# Antibody mutations at the surface of a helix-turn-helix protein

The antibody Fv covered a largely helical, arginine-rich surface of a helix-turn-helix domain-containing protein from Streptomycetaceae. The site comprised one helix, the loop following it, a neighbouring strand and a second helix near the C-terminus.

Target sequence: MDTAATASSVQRRLHSVEAAAALIGIGRTATYDAIRLGRLRTVRCGRRRLVPTEWIDEYVELLKREAEASA

Starting Fv: VH: QVQLVQSGAEVKKPGASVKVSCKASGYTFTDYGINWMRQAPGQGLEWMGWIDADDGEKKYADKFQGRVTFTLDTSISTAYMELSRLRSDDTAVYYCARSEIGITYFDYWGQGTLVTVSS VL: DVVMTQSPLSLPVTLGQPASISCRSSQSLVLSSSFNGLHWYLQKPGQSPQLLIYKVSNRFSGVPDRFSGSGSGTDFTLKISRVEAEDVGVYYCMQAYTTPLTFGQGTKLEIK

Predicted complex (target, then binder):
Amino acid sequence: MDTAATASSVQRRLHSVEAAAALIGIGRTATYDAIRLGRLRTVRCGRRRLVPTEWIDEYVELLKREAEASA
Amino acid sequence: QVQLVQSGAEVKKPGASVKVSCKASGYTFTDYGINWMRQAPGQGLEWMGWIDADDGEKKYADKFQGRVTFTLDTSISTAYMELSRLRSDDTAVYYCARSEIGITYFDYWGQGTLVTVSS
Amino acid sequence: DVVMTQSPLSLPVTLGQPASISCRSSQSLVLSSSFNGLHWYLQKPGQSPQLLIYKVSNRFSGVPDRFSGSGSGTDFTLKISRVEAEDVGVYYCMQAYTTPLTFGQGTKLEIK
Repeated sequence: MDTAATASSVQRRLHSVEAAAALIGIGRTATYDAIRLGRLRTVRCGRRRLVPTEWIDEYVELLKREAEASA
Repeated sequence: QVQLVQSGAEVKKPGASVKVSCKASGYTFTDYGINWMRQAPGQGLEWMGWIDADDGEKKYADKFQGRVTFTLDTSISTAYMELSRLRSDDTAVYYCARSEIGITYFDYWGQGTLVTVSS
Repeated sequence: DVVMTQSPLSLPVTLGQPASISCRSSQSLVLSSSFNGLHWYLQKPGQSPQLLIYKVSNRFSGVPDRFSGSGSGTDFTLKISRVEAEDVGVYYCMQAYTTPLTFGQGTKLEIK
């Protein structure tokens, strides 16, 4: 069994803001702006702000809808 | 009993700076952002930007970038807005208002601070 | 920047009659079940603004049920079913869809 492949197959369900930014492919400032506007939703776990995988997907879909509406 | 209490009116000359305070009570200050607006006499409202009391992150409207600074003192639940190089068209009532992080409406507002800029 | 255009700018109303205020955005505000960045405020004479309606149609705590909001896309409406004396003031819509946050010019409601 490939230990690296096994580790890489584990899917995080909650991401740091920085990890969410990397997964979306946008900068830190854009990510925090989206969070503050409520366009990218987060949960709190203690003092940590985390982004569920599903809400990363929702944000990308929102951006797609916006691109279509402006066309 | 959420309350935002702002500092008193200011009269300034062009080229000076002004610092307006906004003291919060009745809620957990670090769970919210503070937004700053202004309203010139007889005019509508203009958003100046926000600062998150959670982490200190801030955003300035482009119009004010380079002239405005938002700061916090979380030990006394107070936000500050400083506007530099004042001009006569900066005469306005300045408001602070809170919003929960990730929420964009302003549920409670300060009473406003009149800043008059005249030569 | 998203421009918010209110109409009418002046709204004289007979006490007890309905009132309607329109707010139109210069670009479509794409709404979702979790995000509706259109809000309404009332600034009564001599006071700071107060929240009335958030996320298009939700009344803030303590706001009477004679106030209602609706709309989507570029067109949003605030309605008052029966205007009371305490409703006098300037009504502002605000978009918080994108930065900078922007307000309409205001609608001044007065009793005839």

Structures and outcomes alike were computed rather than measured, each effect coming from a comparison of predicted interfaces. Every step mutated the best design so far, termed the reference. Numbering is sequential along each chain; antibody residues are marked heavy or light, and all others belong to the target.

## Heavy Ile103Thr/light Phe35Val

Heavy Ile103Thr/light Phe35Val left predicted affinity essentially unchanged, and the starting design remained the reference. In CDR-L1, light Phe35 had rested against target Leu37, Gly38 and Arg39, whereas the smaller valine only grazed Gly38 and Leu62. Either residue at heavy position 103, in CDR-H3, merely brushed Arg36. The contacts did not explain why the lost aromatic packing was tolerated.

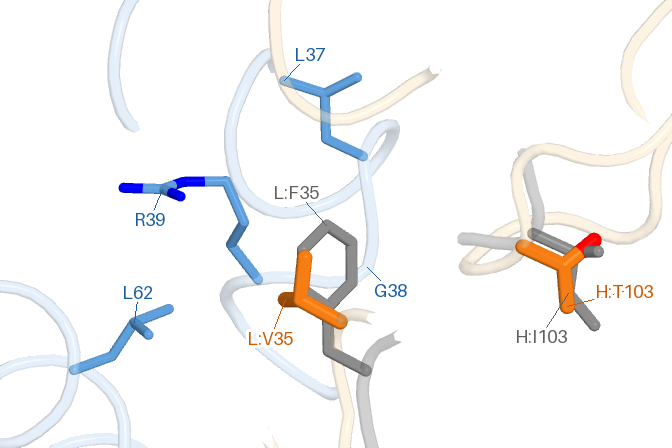
Light Phe35Val/heavy Ile103Thr, with old side chains in gray, new ones in orange and target Leu37, Gly38, Arg39 and Leu62 in blue. The close-ups each come from a single predicted structure, whose polar contacts are dashed; some don't hold up in repeat predictions, and the text doesn't count them.

## Heavy Lys58Thr

Heavy Lys58Thr was expected neither to help nor to hurt, and was not kept. Neither side chain at this CDR-H2 position engaged the target consistently, which probably made the charge dispensable. Elsewhere, light Phe35 lost its contact with Leu37.

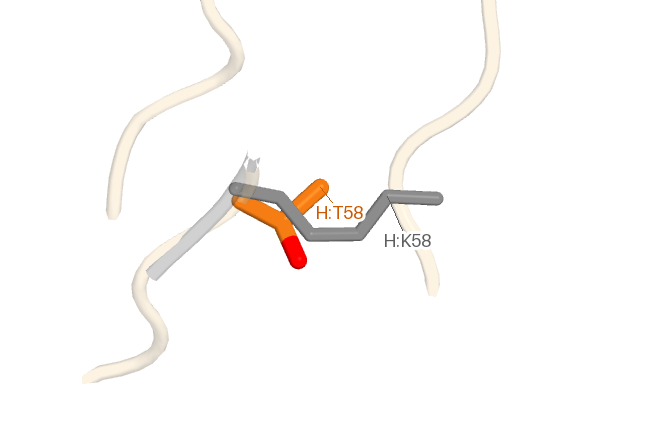
Heavy Lys58Thr, with no target residue near enough to be drawn.

## Light Leu29Phe

With light Leu29Phe, predicted affinity again stayed level, and the reference stood. Like the leucine, the larger ring made no persistent target contact from this CDR-L1 position. Heavy Ile101 lost its packing against Arg49 at no evident cost.

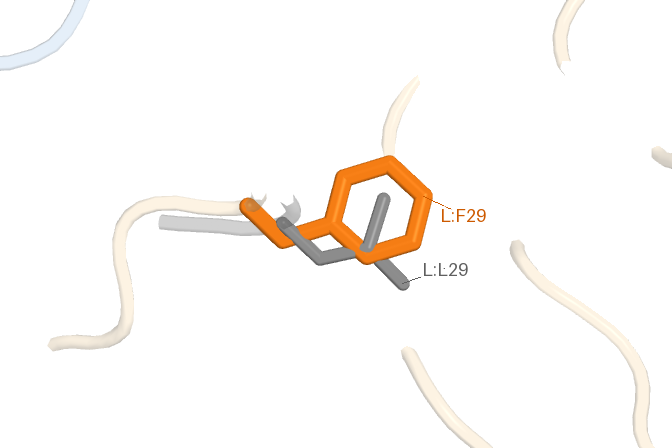
Light Leu29Phe, with no target residue within drawing distance.

## Heavy Asp54Glu/heavy Glu57Asp/light Leu31Gln

Predicted affinity rose sharply with heavy Asp54Glu/heavy Glu57Asp/light Leu31Gln, which became the reference. In CDR-H2, heavy Asp54 had formed a salt bridge with Arg49, and the longer glutamate reached Arg44 as well. Shortening heavy residue 57 moved its salt bridge from Arg28 to Arg36, against which it still packed, but brought it near the like-charged Asp33. Light Gln31 made a backbone hydrogen bond to Arg65, where the leucine had had no lasting contact.

CDR-H3 also gained hydrogen bonds to the target backbone, from the main chain of heavy Gly102 to Ile35 and from heavy Thr104 to Arg36. Meanwhile, heavy Ile101 left Arg49, and light Phe35 and light Thr99 left Leu37. The new polar contacts plausibly outweighed this lost packing, although no single mutation could be credited.

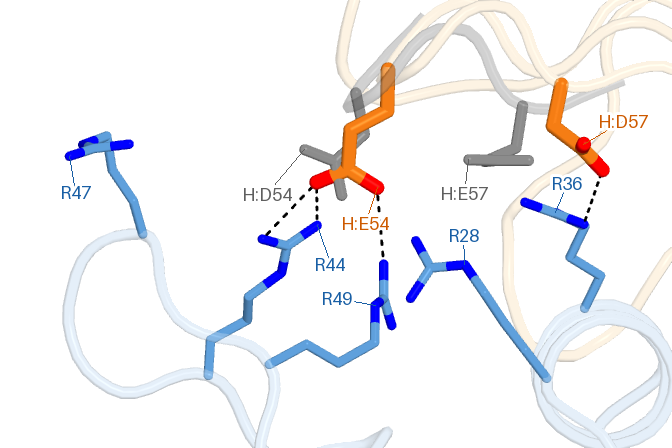
Heavy Glu57Asp/heavy Asp54Glu among target Arg28, Arg36, Arg44, Arg47 and Arg49.

## Heavy Glu54Asp/heavy Ile101Phe/light Phe35Asp

Heavy Glu54Asp/heavy Ile101Phe/light Phe35Asp gave a far poorer predicted binder and was discarded. Heavy Asp54 kept the Arg49 salt bridge and exchanged Arg44 for Arg47. Heavy Phe101 extended the isoleucine's packing from Arg36 to Ile35 and Arg49, but heavy Gly102 and heavy Thr104 lost their hydrogen bonds to the target backbone. Light Asp35 gave up the ring's contacts with Gly38, Arg39 and Leu62. Added bulk may have displaced CDR-H3, or a carboxylate may have suited the light-chain packing site poorly; the step did not separate these possibilities.

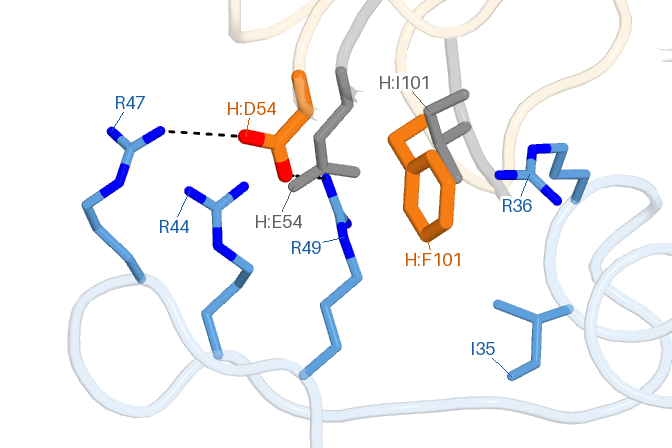
Heavy Ile101Phe/heavy Glu54Asp with target Ile35, Arg36, Arg44, Arg47 and Arg49.

## Heavy Asp57Ile/heavy Ile101Val

Heavy Asp57Ile/heavy Ile101Val was predicted to bind about as well as the reference and was not adopted. Heavy Ile57 lay against Tyr32, giving up the aspartate's salt bridge and packing with Arg36 but also removing the like charge beside Asp33. These effects may have cancelled. Heavy Val101 contacted Arg36 as the isoleucine had.

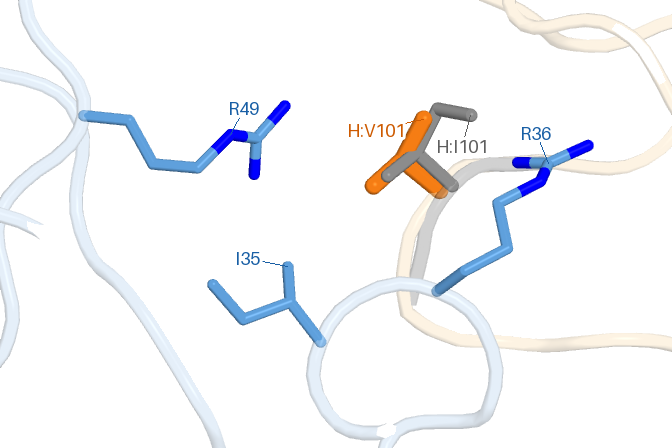
Heavy Ile101Val beside target Ile35, Arg36 and Arg49.

## Heavy Asp52Tyr

Heavy Asp52Tyr increased predicted affinity and was carried forward. The CDR-H2 aspartate had both packed against Arg36 and paired with its charge, while the tyrosine retained only the packing. An aromatic ring offers a broad face to an arginine, which may have been worth more than another acid in an already acidic loop. Heavy Ile101 also gained contact with Ile35, and heavy Glu54 lost its bridge to Arg44.

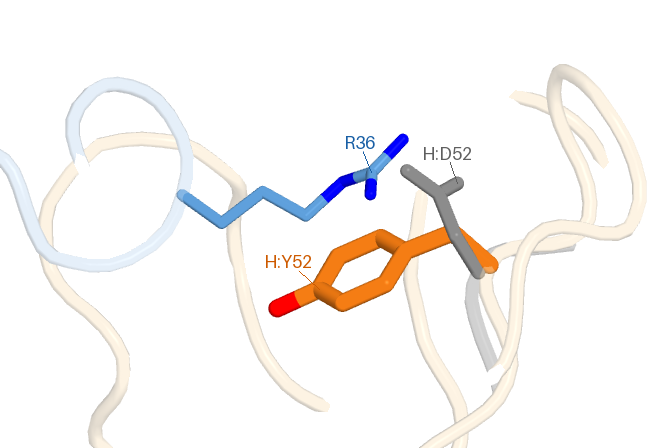
Heavy Asp52Tyr next to target Arg36.

## Heavy Gly33Leu

Heavy Gly33Leu was expected to hurt binding, so the glycine stayed. This CDR-H1 position had made no stable contact, and the leucine reached Arg36. However, the hydrogen bonds from heavy Thr104 to the Arg36 backbone and from light Ser34 to Arg41 disappeared. Heavy Glu54 switched from Arg49 to Arg44, while heavy Tyr52 gained a hydrogen bond to Arg49. Extra bulk near Arg36 seemed to unsettle more than it contributed.

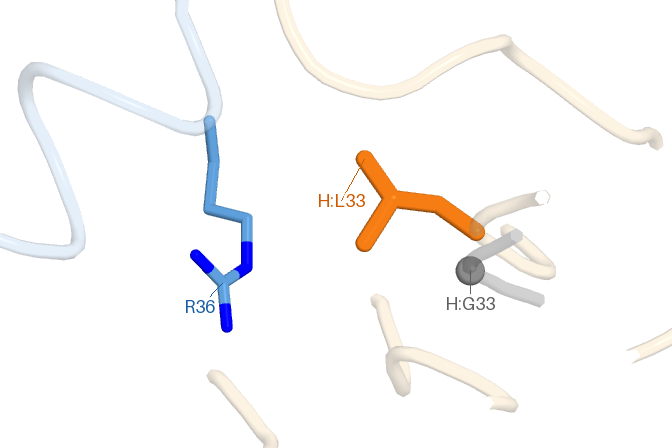
Heavy Gly33Leu next to target Arg36.

## Heavy Ile101Val

On its own, heavy Ile101Val made no appreciable difference to predicted affinity and was not retained. The isoleucine had lain against Ile35 and Arg49, and the valine met Arg36 and Arg49. Either branched aliphatic residue apparently sufficed here.

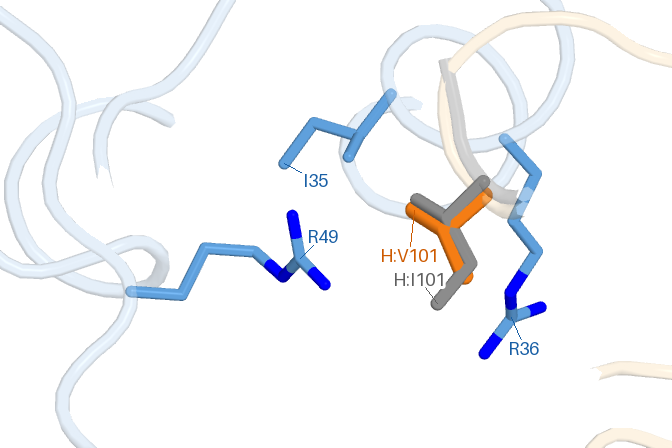
Heavy Ile101Val with target Ile35, Arg36 and Arg49.

## Heavy Tyr52Asp/heavy Ile101Val

Predicted affinity fell with heavy Tyr52Asp/heavy Ile101Val, leaving the reference in place. Heavy Asp52 replaced the ring's packing against Arg36 with a salt bridge, heavy Val101 again traded Ile35 for Arg36, and heavy Glu54 regained Arg44. Because the valine alone had been neutral, removal of the tyrosine was the likely cause.

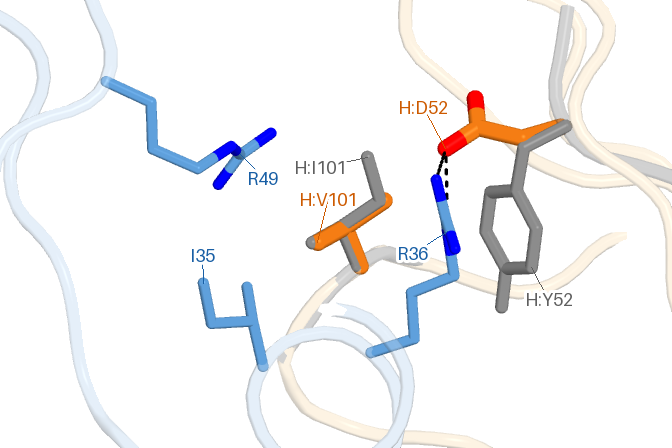
Heavy Ile101Val/heavy Tyr52Asp with target Ile35, Arg36 and Arg49.

## Heavy Tyr52Asp/light Ser32Tyr

Heavy Tyr52Asp/light Ser32Tyr was predicted to bind worse and was set aside. Light Ser32 in CDR-L1 had scarcely reached Arg65, whereas the tyrosine spread across Glu58, Glu61, Leu62 and Arg65. Heavy Asp52 once more exchanged packing for a salt bridge with Arg36, and the hydrogen bonds from heavy Thr104 to Arg36 and light Gln31 to Arg65 were lost. The added light-chain contact evidently did not compensate, although its own effect was never isolated.

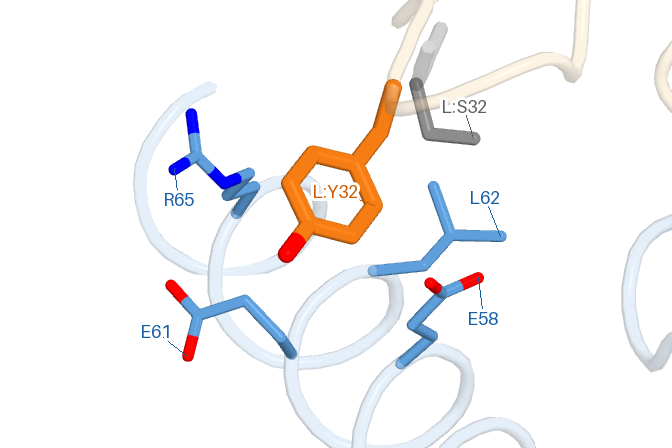
Light Ser32Tyr with target Glu58, Glu61, Leu62 and Arg65.

## Heavy Gly102Ile

Heavy Gly102Ile caused a large decrease in predicted affinity and was rejected. The glycine had formed main-chain hydrogen bonds with the backbone of Ile35 and Arg36. Isoleucine lost these and only skimmed Ile35 through Gly38, Thr42 and Arg49. Heavy Ile101 and heavy Thr104 also lost packing, although the latter gained a main-chain bond to Arg36. Having no side chain probably allowed the glycine an approach that a β-branched residue could not match.

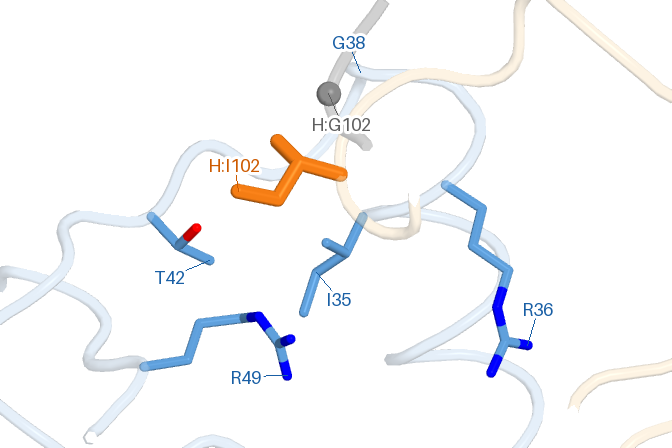
Heavy Gly102Ile with target Ile35, Arg36, Gly38, Thr42 and Arg49.

## Heavy Asp55Asn/light Ser34Thr

Heavy Asp55Asn/light Ser34Thr yielded a better predicted binder, which became the reference. At heavy position 55 in CDR-H2, a salt bridge to Arg36 became a hydrogen bond. Light Thr34 kept the serine's packing against Arg41 but not its hydrogen bond, and heavy Trp50 gained contact with Asp33. The amide may have eased charge crowding in CDR-H2, or the added methyl may have improved the fit at Arg41, but neither was tested alone.

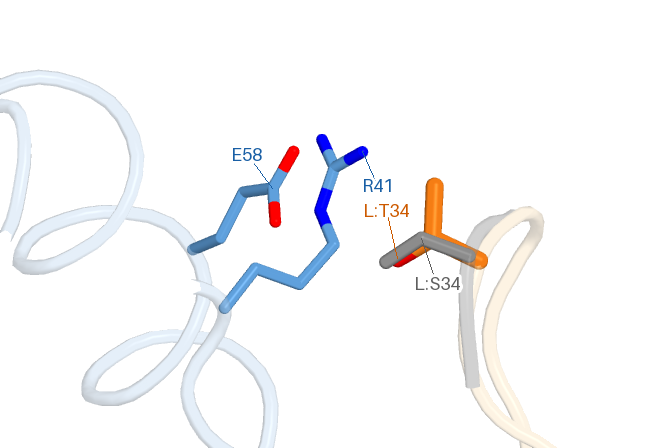
Light Ser34Thr with target Arg41 and Glu58.

## Light Val30Lys

Predicted affinity fell steeply with light Val30Lys, and the valine was kept. It had nestled against Leu62, Arg65 and Glu66 on the C-terminal helix, whereas lysine made only glancing contact with Leu62 and Arg65. Across the interface, heavy Glu54 lost Arg49 and heavy Ile101 lost Ile35 and Arg36, although new hydrogen bonds appeared elsewhere. A long, charged side chain seemed ill suited to this compact CDR-L1 site, despite the nearby Glu66.

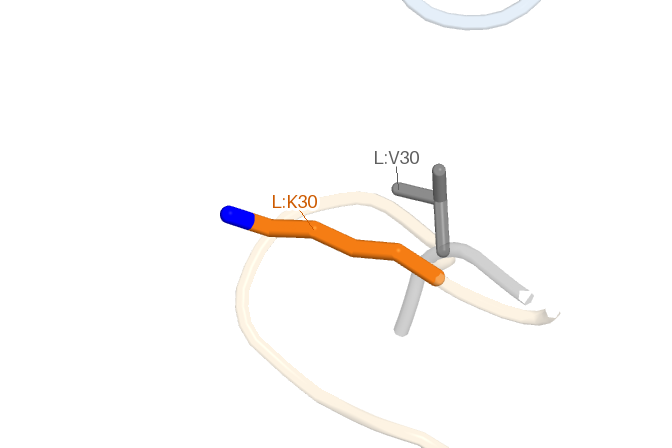
Light Val30Lys, with the old binder superposed on the new pose and no target residue close enough to be drawn.

## Heavy Asp57Trp/light Val30Gln

Heavy Asp57Trp/light Val30Gln was predicted to bind far worse and was not carried forward. Heavy Trp57 lay against Thr29 and Arg36 but forfeited the aspartate's salt bridges with Arg28 and Arg36. Light Gln30 retained only a faint contact with Leu62, which light Phe35 also lost. The earlier lysine result pointed to removal of the valine as a cause, though the tryptophan may have contributed.

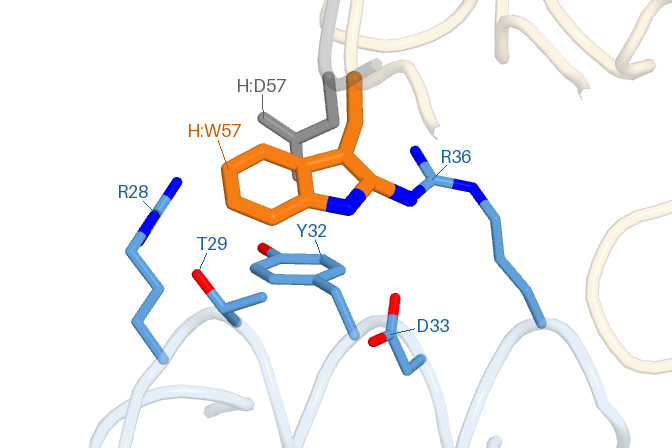
Heavy Asp57Trp with target Arg28, Thr29, Tyr32, Asp33 and Arg36.

## The final design and the target's preferences

The best design overall carried heavy Asp52Tyr/Asp54Glu/Asp55Asn/Glu57Asp and light Leu31Gln/Ser34Thr. It was predicted to bind far better than the starting Fv, and its interface was modelled with confidence.

Final Fv: VH: QVQLVQSGAEVKKPGASVKVSCKASGYTFTDYGINWMRQAPGQGLEWMGWIYAENGDKKYADKFQGRVTFTLDTSISTAYMELSRLRSDDTAVYYCARSEIGITYFDYWGQGTLVTVSS VL: DVVMTQSPLSLPVTLGQPASISCRSSQSLVQSSTFNGLHWYLQKPGQSPQLLIYKVSNRFSGVPDRFSGSGSGTDFTLKISRVEAEDVGVYYCMQAYTTPLTFGQGTKLEIK

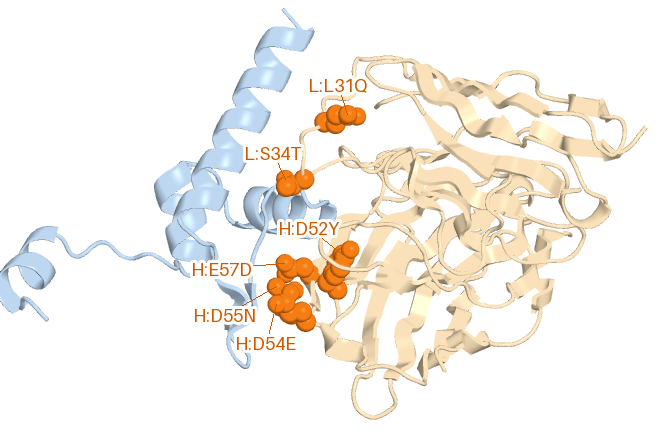
The final complex, with the target in pale blue, the binder in pale orange and side chains that differ from the start as orange spheres.

The predictions favored surrounding target Arg36 with mixed chemistry: aromatic heavy Trp50 and heavy Tyr52, a neutral amide at heavy 55 and a short acid at heavy 57, where isoleucine was also tolerated. Salt bridges from heavy Glu54 to Arg49 and heavy Lys59 to Asp33 flanked this centre. In CDR-H3, they favored isoleucine or valine at heavy 101 and glycine at heavy 102, which joined heavy Thr104 in bonding to the target backbone.

On the light chain, the preferred arrangement placed a compact, hydrophobic valine at position 30 against the C-terminal helix, supported by light Gln31 at Arg65, light Thr34 at Arg41 and light Phe35 over Gly38, Arg39 and Leu62. The predictions argued against bulk at heavy 33 or 102, a return to aspartate at heavy 52, and long polar side chains at light 30.